Target, Glycan binding protein Y3-like domain-containing protein from Penicillium: MQISHLFTALLAMGLVSATPTEEAQIEERSCSGGKKWGDNRNVAIDHAGRWCSGNGGSEGYRAGQTKYGCYNLQFGNNKAEFWIQRKATTGGSLTSSQCNAYMQEQINNCERGGSGERNGWYFRADVNAGRCS

Starting nanobody binder, numbered sequentially along the chain like the target: QVQLQESGGGLVQPGGSLRLSCAASGSVSSNGLTGWYRQTPGNQRELVATIFSKGGTSYADSLKGRFTISRENAENTVYLQMNSLKPEDTAIYYCKYEEPSSSHTLTDYWGQGTQVTVSS

Modelled complex:
């Protein structure tokens, strides 16, 4: 049993507000206007996990390559669209964990979807009306 | 079927400016992205800037600040404003449009390119 959570004693410091880690990891973020995630937020997070785990969002990217995923949402006639671009002059690779983190940052921190940048990567999660092709 | 036509290239002195245009025609989707790429002899095409249908922009890190991508939606035209040009910006500049063609696939369309030459 790993009570490395002897950091439980740190709970006495429960006055520490939101960790700066999440905000410090995003070099630039831009939230979109338009349609809200609303009740679809957790559905979008689940689909981002699916996209990032062997369905296009992770693994190798050529320099300048954009990858795309689209998933119909559960509520209303709405869809989630995911984009990641390698914006460096060299190729790169994303683990499933990195891909998920990038998508969840936009879904959780932008009420209407949004985009962000990080170390040679551009990523965005959009919520739009209509169905995927 | 999307067709792209670049224009606005030419010869310019160091420190000068150019504005490239990429006019799209045909069945242009409202759900795509347009990018500018450049290529020098012997090298692969290098991303310069991208603009998404929702208006978000992305720039190659090395070029941020000197180049600006923008869109005039009413005319399906994307621009690249290039300021403070340097000899190393000499290249053929290509416009690329990418649009979803399935739930996980993008179809790419390329323009023919426009030459930019920066020399004194």
């Amino acid at each position: 049993m790993q009570i490395s959570h002897l950091f439980t004693a740190l709970l006495a410091m429960g006055l520490v507000s939101a960790t700066p880690t999440e905000e410090a990891q995003i070099e630039e973020r831009s939230c979109s206007g338009g349609k809200k995630w609303g009740d679809n937020r957790n559905v979008a997070i689940d689909h981002a996990g699916r996209w990032c785990s062997g369905n296009g969002g992770s693994e190798g990217y050529r320099a300048g390559q954009t990858k795309y995923g689209c998933y119909n949402l559960q509520f209303g006639n709405n869809k989630a669209e995911f984009w990641i671009q390698r914006k460096a002059t060299t190729g790169g690779s994303l683990t499933s964990s990195q891909c998920n983190a990038y998508m969840q940052e936009q879904i959780n921190n932008c009420e209407r979807g949004g985009s962000g940048e990080r170390n040679g990567w551009y990523f965005r999660a959009d919520v739009n009306a209509g169905r995927c092709s | 079927q999307v067709q792209l036509q670049e224009s606005g290239g030419g010869l310019v002195q160091p420190g000068g400016s150019l504005r490239l245009s990429c006019a799209a025609s045909g069945s242009v989707s409202s759900n795509g992205l347009t990018g500018w790429y450049r290529q020098t002899p012997g090298n692969q095409r290098e991303l310069v800037a991208t603009i998404f249908s929702k208006g978000g922009t992305s720039y190659a890190d090395s070029l941020k600040g000197r180049f600006t991508i923008s869109r005039e939606n009413a005319e399906n035209t994307v621009y690249l404003q290039m300021n403070s040009l340097k000899p190393e910006d000499t290249a053929i500049y290509y416009c690329k449009y990418e649009e979803p063609s399935s739930s996980h696939t993008l179809t790419d369309y390329w323009g023919q390119g426009t030459q930019v030459t920066v020399s004194s």

All structures and binding outcomes here were computed predictions, with no affinity measurement behind them.

## Variant 1: position 103

The first swap put arginine in place of Ser103, a residue in the binder's CDR3 loop whose backbone hydrogen-bonded to the backbone of target Cys70. Consider the prediction for this swap, which left binding about where it was. Arg103 kept the same bond. Because that bond used only main-chain atoms, it probably tolerated a very different side chain. The starting design remained the parent sequence.

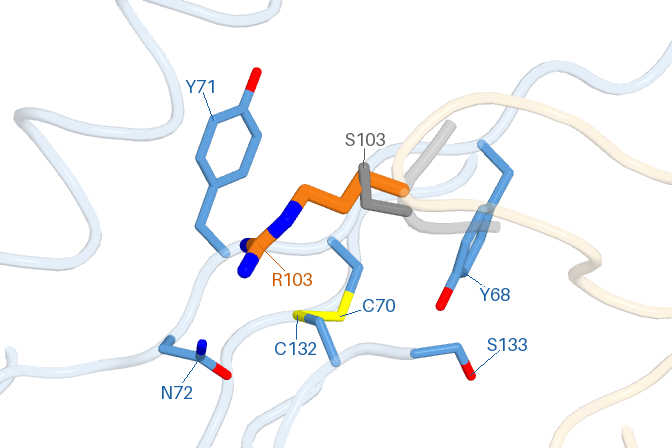
Arginine in place of Ser103 near target Cys70, Tyr71 and Cys132, with the old side chain gray, the new one orange and target residues blue. The close-ups each come from a single predicted structure, whose polar contacts are dashed; the text goes by what most predictions agree on, which may be fewer bonds.

## Variant 2: position 104

Next came phenylalanine in place of His104, which lay against target Tyr71 and hydrogen-bonded to it. When this variant was assessed, its predicted binding was stronger than that of the parent sequence. Phe104 gave up the hydrogen bond but rested against target Trp51, Asn55, Gly69 and Tyr71. A larger, nonpolar ring probably suited this partly aromatic patch well enough to outweigh the lost bond. The swap was carried forward.

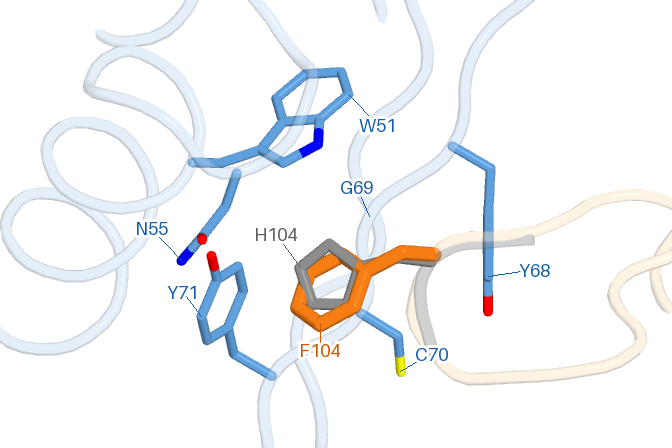
Phenylalanine in place of His104, with target Trp51, Asn55, Gly69 and Tyr71.

## Variant 3: position 100

This variant had aspartate in place of Pro100, a CDR3 residue nestled against target Tyr68 and Trp83. The thing to know about this swap is that it greatly weakened the predicted interaction. The binder could not be placed reliably, so no new contacts could be read. A charge was likely unwelcome beside these aromatic rings and near target Glu81, and losing proline may also have loosened the loop. Pro100 stayed.

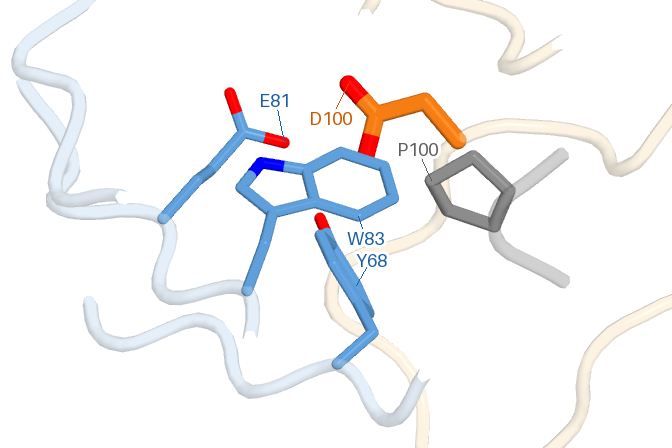
Aspartate in place of Pro100, laid onto the parent's pose beside target Tyr68, Glu81 and Trp83.

## Variant 4: positions 31, 57 and 100

Three swaps came together: lysine in place of Asn31, glycine in place of Thr57 and tyrosine in place of Pro100. Asn31, in CDR1, hydrogen-bonded to target Glu81; Thr57, in CDR2, grazed target Glu117 and Tyr122; and Pro100 met Tyr68 and Trp83. Consider the combined result, which was much worse predicted binding.

Lys31 bonded to the backbone of target Arg131 but sat near the like charge of target Lys79. Gly57 only brushed Tyr122, while Tyr100 kept the aromatic contacts and bonded to the backbone of target Thr66. The pose shifted: binder Lys54 found new partners but lost target Asn128, and the binder's bonds to target Gly64 and Cys70 disappeared. Repulsion or added bulk may have displaced the binder, but no swap could be blamed alone. None was kept.

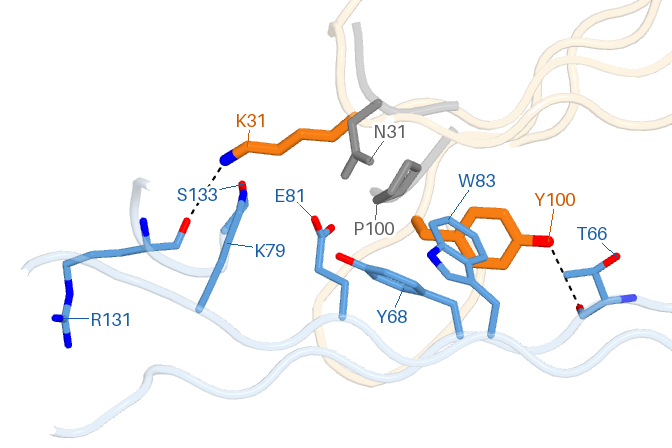
Lysine in place of Asn31 and tyrosine in place of Pro100, with target Thr66, Tyr68, Lys79, Glu81, Trp83 and Arg131.

## Variant 5: position 102

Here threonine stood in place of Ser102, which only skimmed target Tyr68 and Ser133. Binding of this variant was predicted to be on par with that of the parent sequence. Thr102 skimmed the same residues, and binder Leu33 lost contact with target Thr66. The added methyl group apparently had little to engage at this edge of the interface, and the swap was dropped.

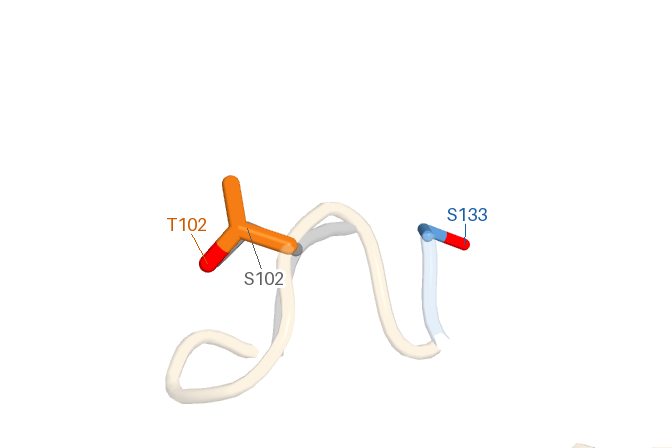
Threonine in place of Ser102, near target Ser133.

## Variant 6: position 104

The next swap was alanine in place of Phe104, whose ring lay against target Trp51, Asn55, Gly69 and Tyr71. The point to note is that it sharply weakened the modelled interaction. Ala104 lost those contacts and merely grazed target Tyr68. Binder Ser103 settled against target Cys70, while Leu33 left target Thr66. Together with the histidine comparison, this suggested that the site rewarded a ring large enough to cover it. Phe104 was retained.

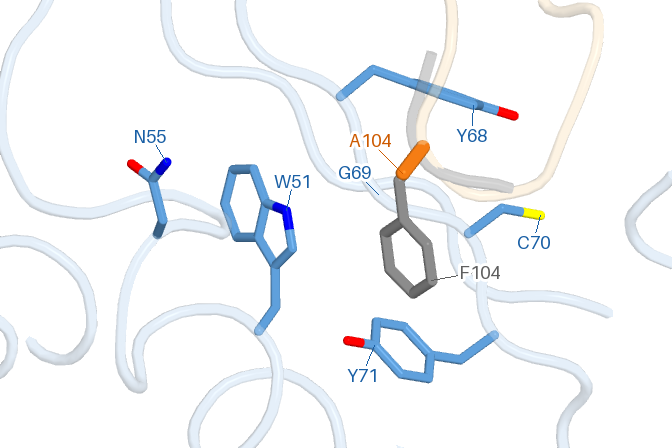
Alanine in place of Phe104, with target Trp51, Asn55, Tyr68, Gly69 and Tyr71.

## Variant 7: position 103

This variant carried proline in place of Ser103, the backbone partner of target Cys70. Consider its predicted binding, which was essentially unchanged. Pro103 preserved the bond and added contact with target Ser133. Proline has no backbone NH to donate, so the binder presumably supplied the carbonyl oxygen, which any residue can offer. The parent sequence kept serine.

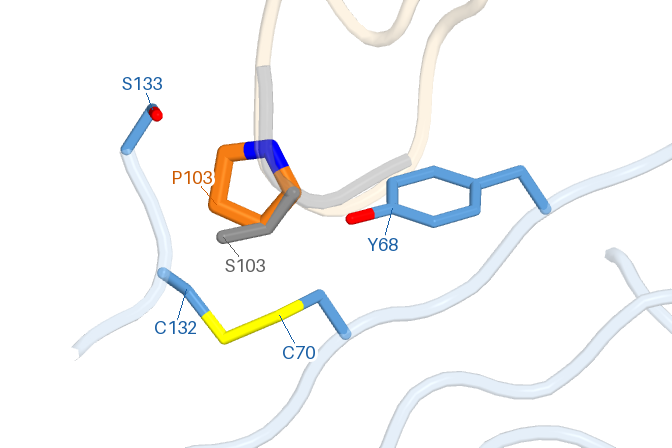
Proline in place of Ser103, with target Tyr68, Cys70, Cys132 and Ser133.

## Variant 8: position 58

In CDR2, threonine was put in place of Ser58, which hydrogen-bonded to target Gln85 and leaned against target Tyr122. It was this variant that was assessed next, and its computed binding was stronger than the parent's. Thr58 kept both interactions. The backbone of binder Gly55 gained a hydrogen bond to target Arg124, although binder Leu33 and Leu47 lost contact with target Thr66 and Gln85, respectively. Threonine retains the hydroxyl and adds a branch that favors an extended backbone, which may have steadied CDR2. Thr58 joined Phe104 in the parent sequence.

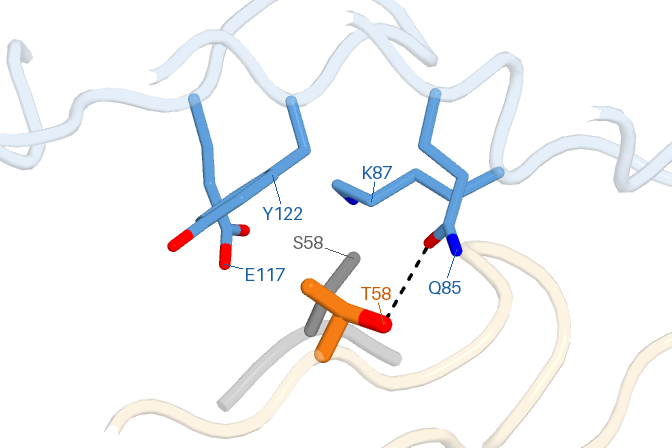
Threonine in place of Ser58, with target Gln85, Lys87, Glu117 and Tyr122.

## Variant 9: positions 33, 56 and 100

This variant combined methionine in place of Leu33, serine in place of Gly56 and alanine in place of Pro100. Leu33 rested on target Trp83, Gly56 lightly touched target Arg124, and Pro100 met target Tyr68 and Trp83. The thing to know about this set is that it severely weakened the predicted interaction. No dependable pose emerged. Altering two partners of Trp83 at once may have been costly, as may removing a glycine from the CDR2 loop, but the effects could not be separated. All three swaps were discarded.

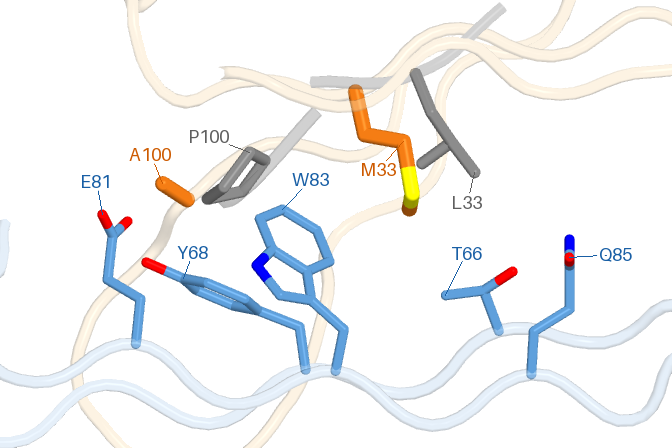
Methionine in place of Leu33 and alanine in place of Pro100, with target Thr66, Tyr68 and Trp83.

## Variant 10: position 103

Glycine was tried in place of Ser103, again the residue bonded through its backbone to target Cys70. Consider this swap, which worsened predicted binding. Gly103 still made the bond, so the contacts did not explain the loss. Since serine, arginine and proline were all tolerated, glycine's extra backbone freedom may have made the loop costlier to hold in position. The swap was not kept.

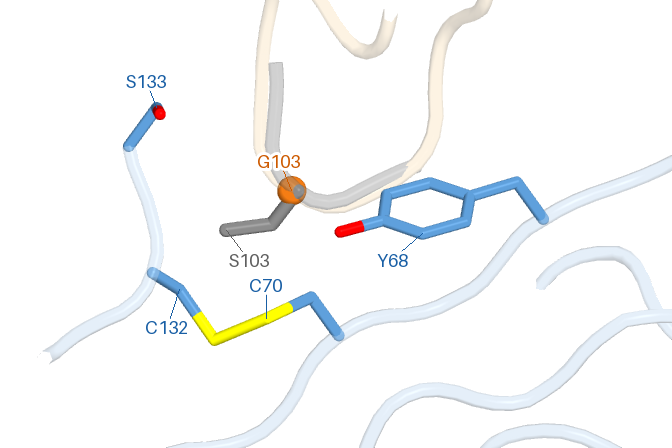
Glycine in place of Ser103, with target Tyr68, Cys70, Cys132 and Ser133.

## Variant 11: position 52

The next variant had tryptophan in place of Phe52, a CDR2 residue seated against target Trp83, Tyr122 and Arg124. On assessment, its predicted binding was far weaker than that of the parent sequence. The modelling gave no trustworthy arrangement of the complex. Tryptophan is also aromatic, but its larger double ring probably did not fit the space that phenylalanine occupied. Phe52 stayed.

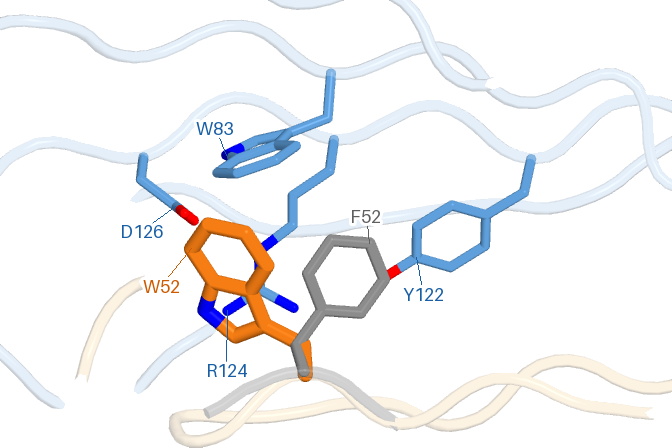
Tryptophan in place of Phe52, laid onto the parent's pose among target Trp83, Tyr122, Arg124 and Asp126.

## Variant 12: positions 32, 58 and 104

This set comprised aspartate in place of Gly32, glutamate in place of Thr58 and arginine in place of Phe104. Gly32 grazed target Trp83, Thr58 engaged target Gln85 and Tyr122, and Phe104 covered the patch around target Trp51 and Tyr71. What matters about these swaps is that together they greatly weakened the computed interaction. The binder's position became too uncertain to describe. Each swap brought a charge next to aromatic target residues, a plausible penalty, though none was tested alone. The parent sequence was unchanged.

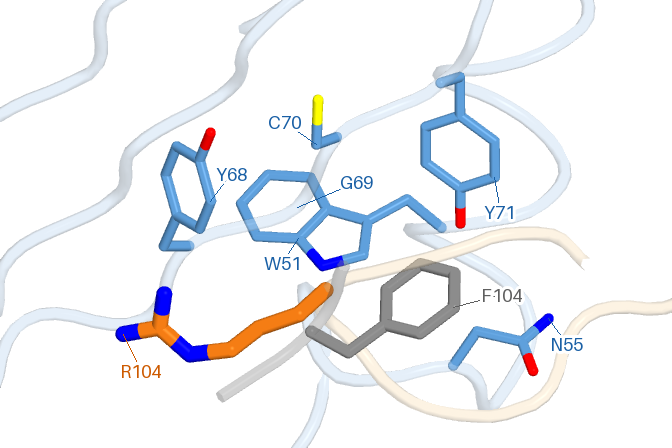
Arginine in place of Phe104, with target Trp51, Asn55, Gly69 and Tyr71.

## Variant 13: position 54

Serine was put in place of Lys54, which in the current parent made only glancing contact with target Arg124 and Asn128. Consider the result, which was poorer predicted binding. Ser54 formed a hydrogen bond to Arg124, but the bond from the backbone of binder Gly55 to that same arginine vanished. The new bond thus seemed to be a trade, and serine also lacked lysine's reach toward Asn128. Lys54 was retained.

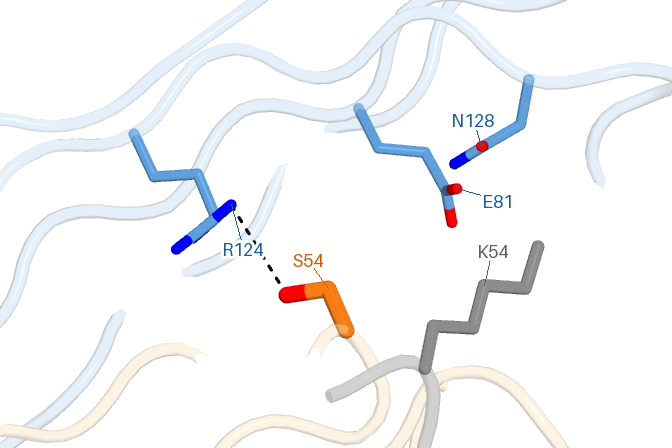
Serine in place of Lys54, with target Glu81, Arg124 and Asn128.

## Variant 14: position 105

This variant placed tryptophan in place of Thr105, a CDR3 residue that scarcely reached target Tyr68. Its binding, as modelled, was weaker than that of the parent sequence. Trp105 made no more contact than threonine had, so the interface offered no clear explanation. The bulky ring may have disturbed the loop while finding no target surface to cover. The swap was dropped.

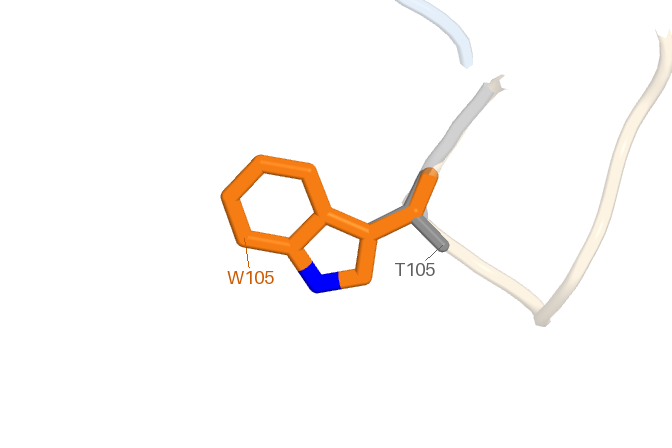
Tryptophan in place of Thr105, with no target residue close enough to be drawn.

## Variant 15: position 98

At the base of CDR3, aspartate went in place of Glu98, which just brushed target Thr66. The thing to know about this swap is that it left the predicted interaction about the same. Asp98 had no consistent target contact. Binder Leu33 moved from target Trp83 to Thr66, and binder Leu47 lost target Lys87. Shortening a peripheral side chain while keeping its charge apparently mattered little. Glu98 remained.

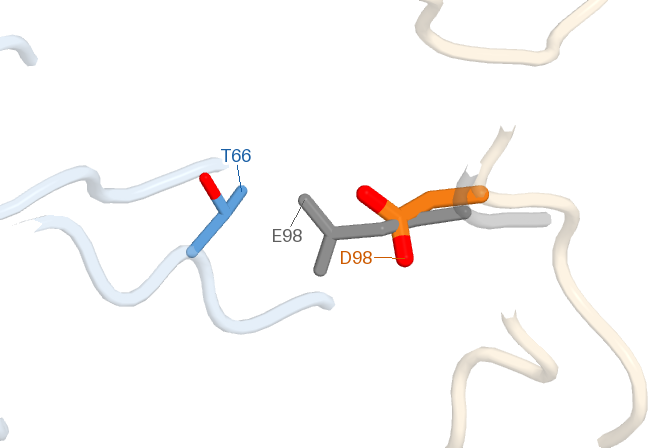
Aspartate in place of Glu98, near target Thr66.

## Variant 16: position 50

Valine was tried in place of Thr50 in CDR2. That threonine had hydrogen-bonded to target Gln85 in the starting design, although it touched Gln85 only lightly in the current parent. Consider this swap, which made predicted binding much worse. Val50 was just as marginal a contact, so the modelled interface did not account for so large a loss. Valine has nearly threonine's shape but no hydroxyl, suggesting that the polar group mattered, either for Gln85 or within the binder. Thr50 was kept.

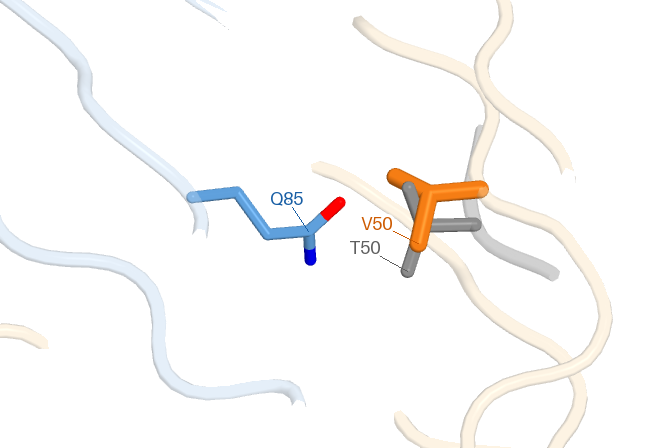
Valine in place of Thr50, beside target Gln85.

## Variant 17: positions 28, 31 and 103

This variant joined threonine in place of Val28, serine in place of Asn31 and arginine in place of Ser103. Val28, in CDR1, had no lasting target contact, Asn31 hydrogen-bonded to target Glu81, and Ser103 held the backbone bond to target Cys70. It was the whole set that was assessed, and its predicted binding was stronger than that of the parent sequence.

Thr28 likewise made no lasting contact, Ser31 kept the bond to Glu81, and Arg103 kept the backbone bond while lying against target Cys132. Binder Leu33 gained target Thr66, and both Leu33 and Pro100 lost their packing against target Trp83. The Cys132 contact may have helped, but arginine alone had made little difference in the starting design, so no single swap earned the credit. All three were carried forward.

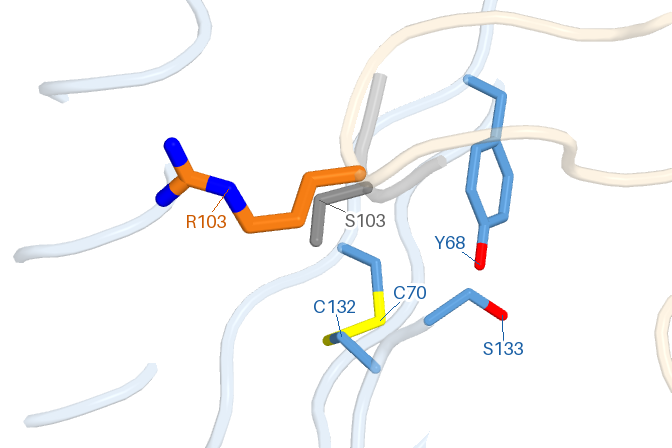
Arginine in place of Ser103, with target Tyr68, Cys70, Cys132 and Ser133.

## The resulting design

Variant 17 was the best overall, carrying Thr28, Ser31, Thr58, Arg103 and Phe104. Its interface was modelled with confidence, and its predicted binding was far stronger than that of the starting design.

Final sequence: QVQLQESGGGLVQPGGSLRLSCAASGSTSSSGLTGWYRQTPGNQRELVATIFSKGGTTYADSLKGRFTISRENAENTVYLQMNSLKPEDTAIYYCKYEEPSSRFTLTDYWGQGTQVTVSS

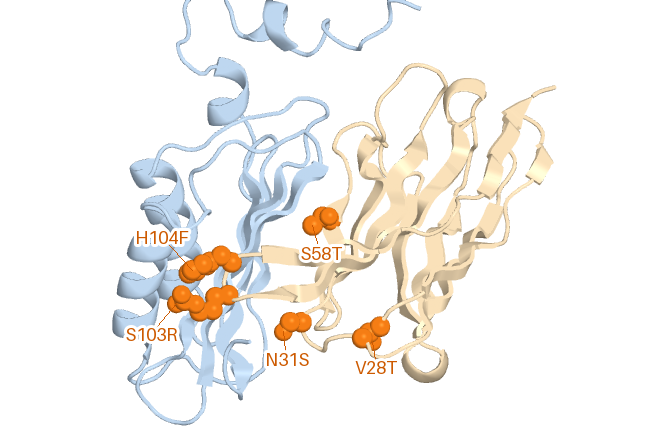
The whole final complex, with the target pale blue, the binder pale orange and side chains that differ from the start as orange spheres.

## What the predictions favored

The predictions favored a binder that covered the aromatic residues on the target's strands with closely fitted side chains. Phenylalanine suited binder position 104, against target Trp51, Asn55, Gly69 and Tyr71, and position 52, against target Trp83, Tyr122 and Arg124. Binder Pro100 lay against target Tyr68, and Leu106, never varied, covered target Thr66, Tyr68 and Trp83.

Around these, the predictions favored small polar side chains: threonine at binder positions 50 and 58 for target Gln85, and serine or asparagine at 31 for target Glu81. Lysine was preferred to serine at 54, near target Asn128, and the untested framework residue Asp61 formed a salt bridge with target Lys87. Main-chain bonds linked binder Gly55 to target Arg124 and position 103 to target Cys70, with serine, proline or arginine all acceptable at 103.

The predictions argued against shrinking Phe104, enlarging Phe52, putting a negative charge at 100 or removing the hydroxyl at 50. Less strongly, they disfavored glycine at 103 and tryptophan at 105, where extra bulk found no target surface to meet.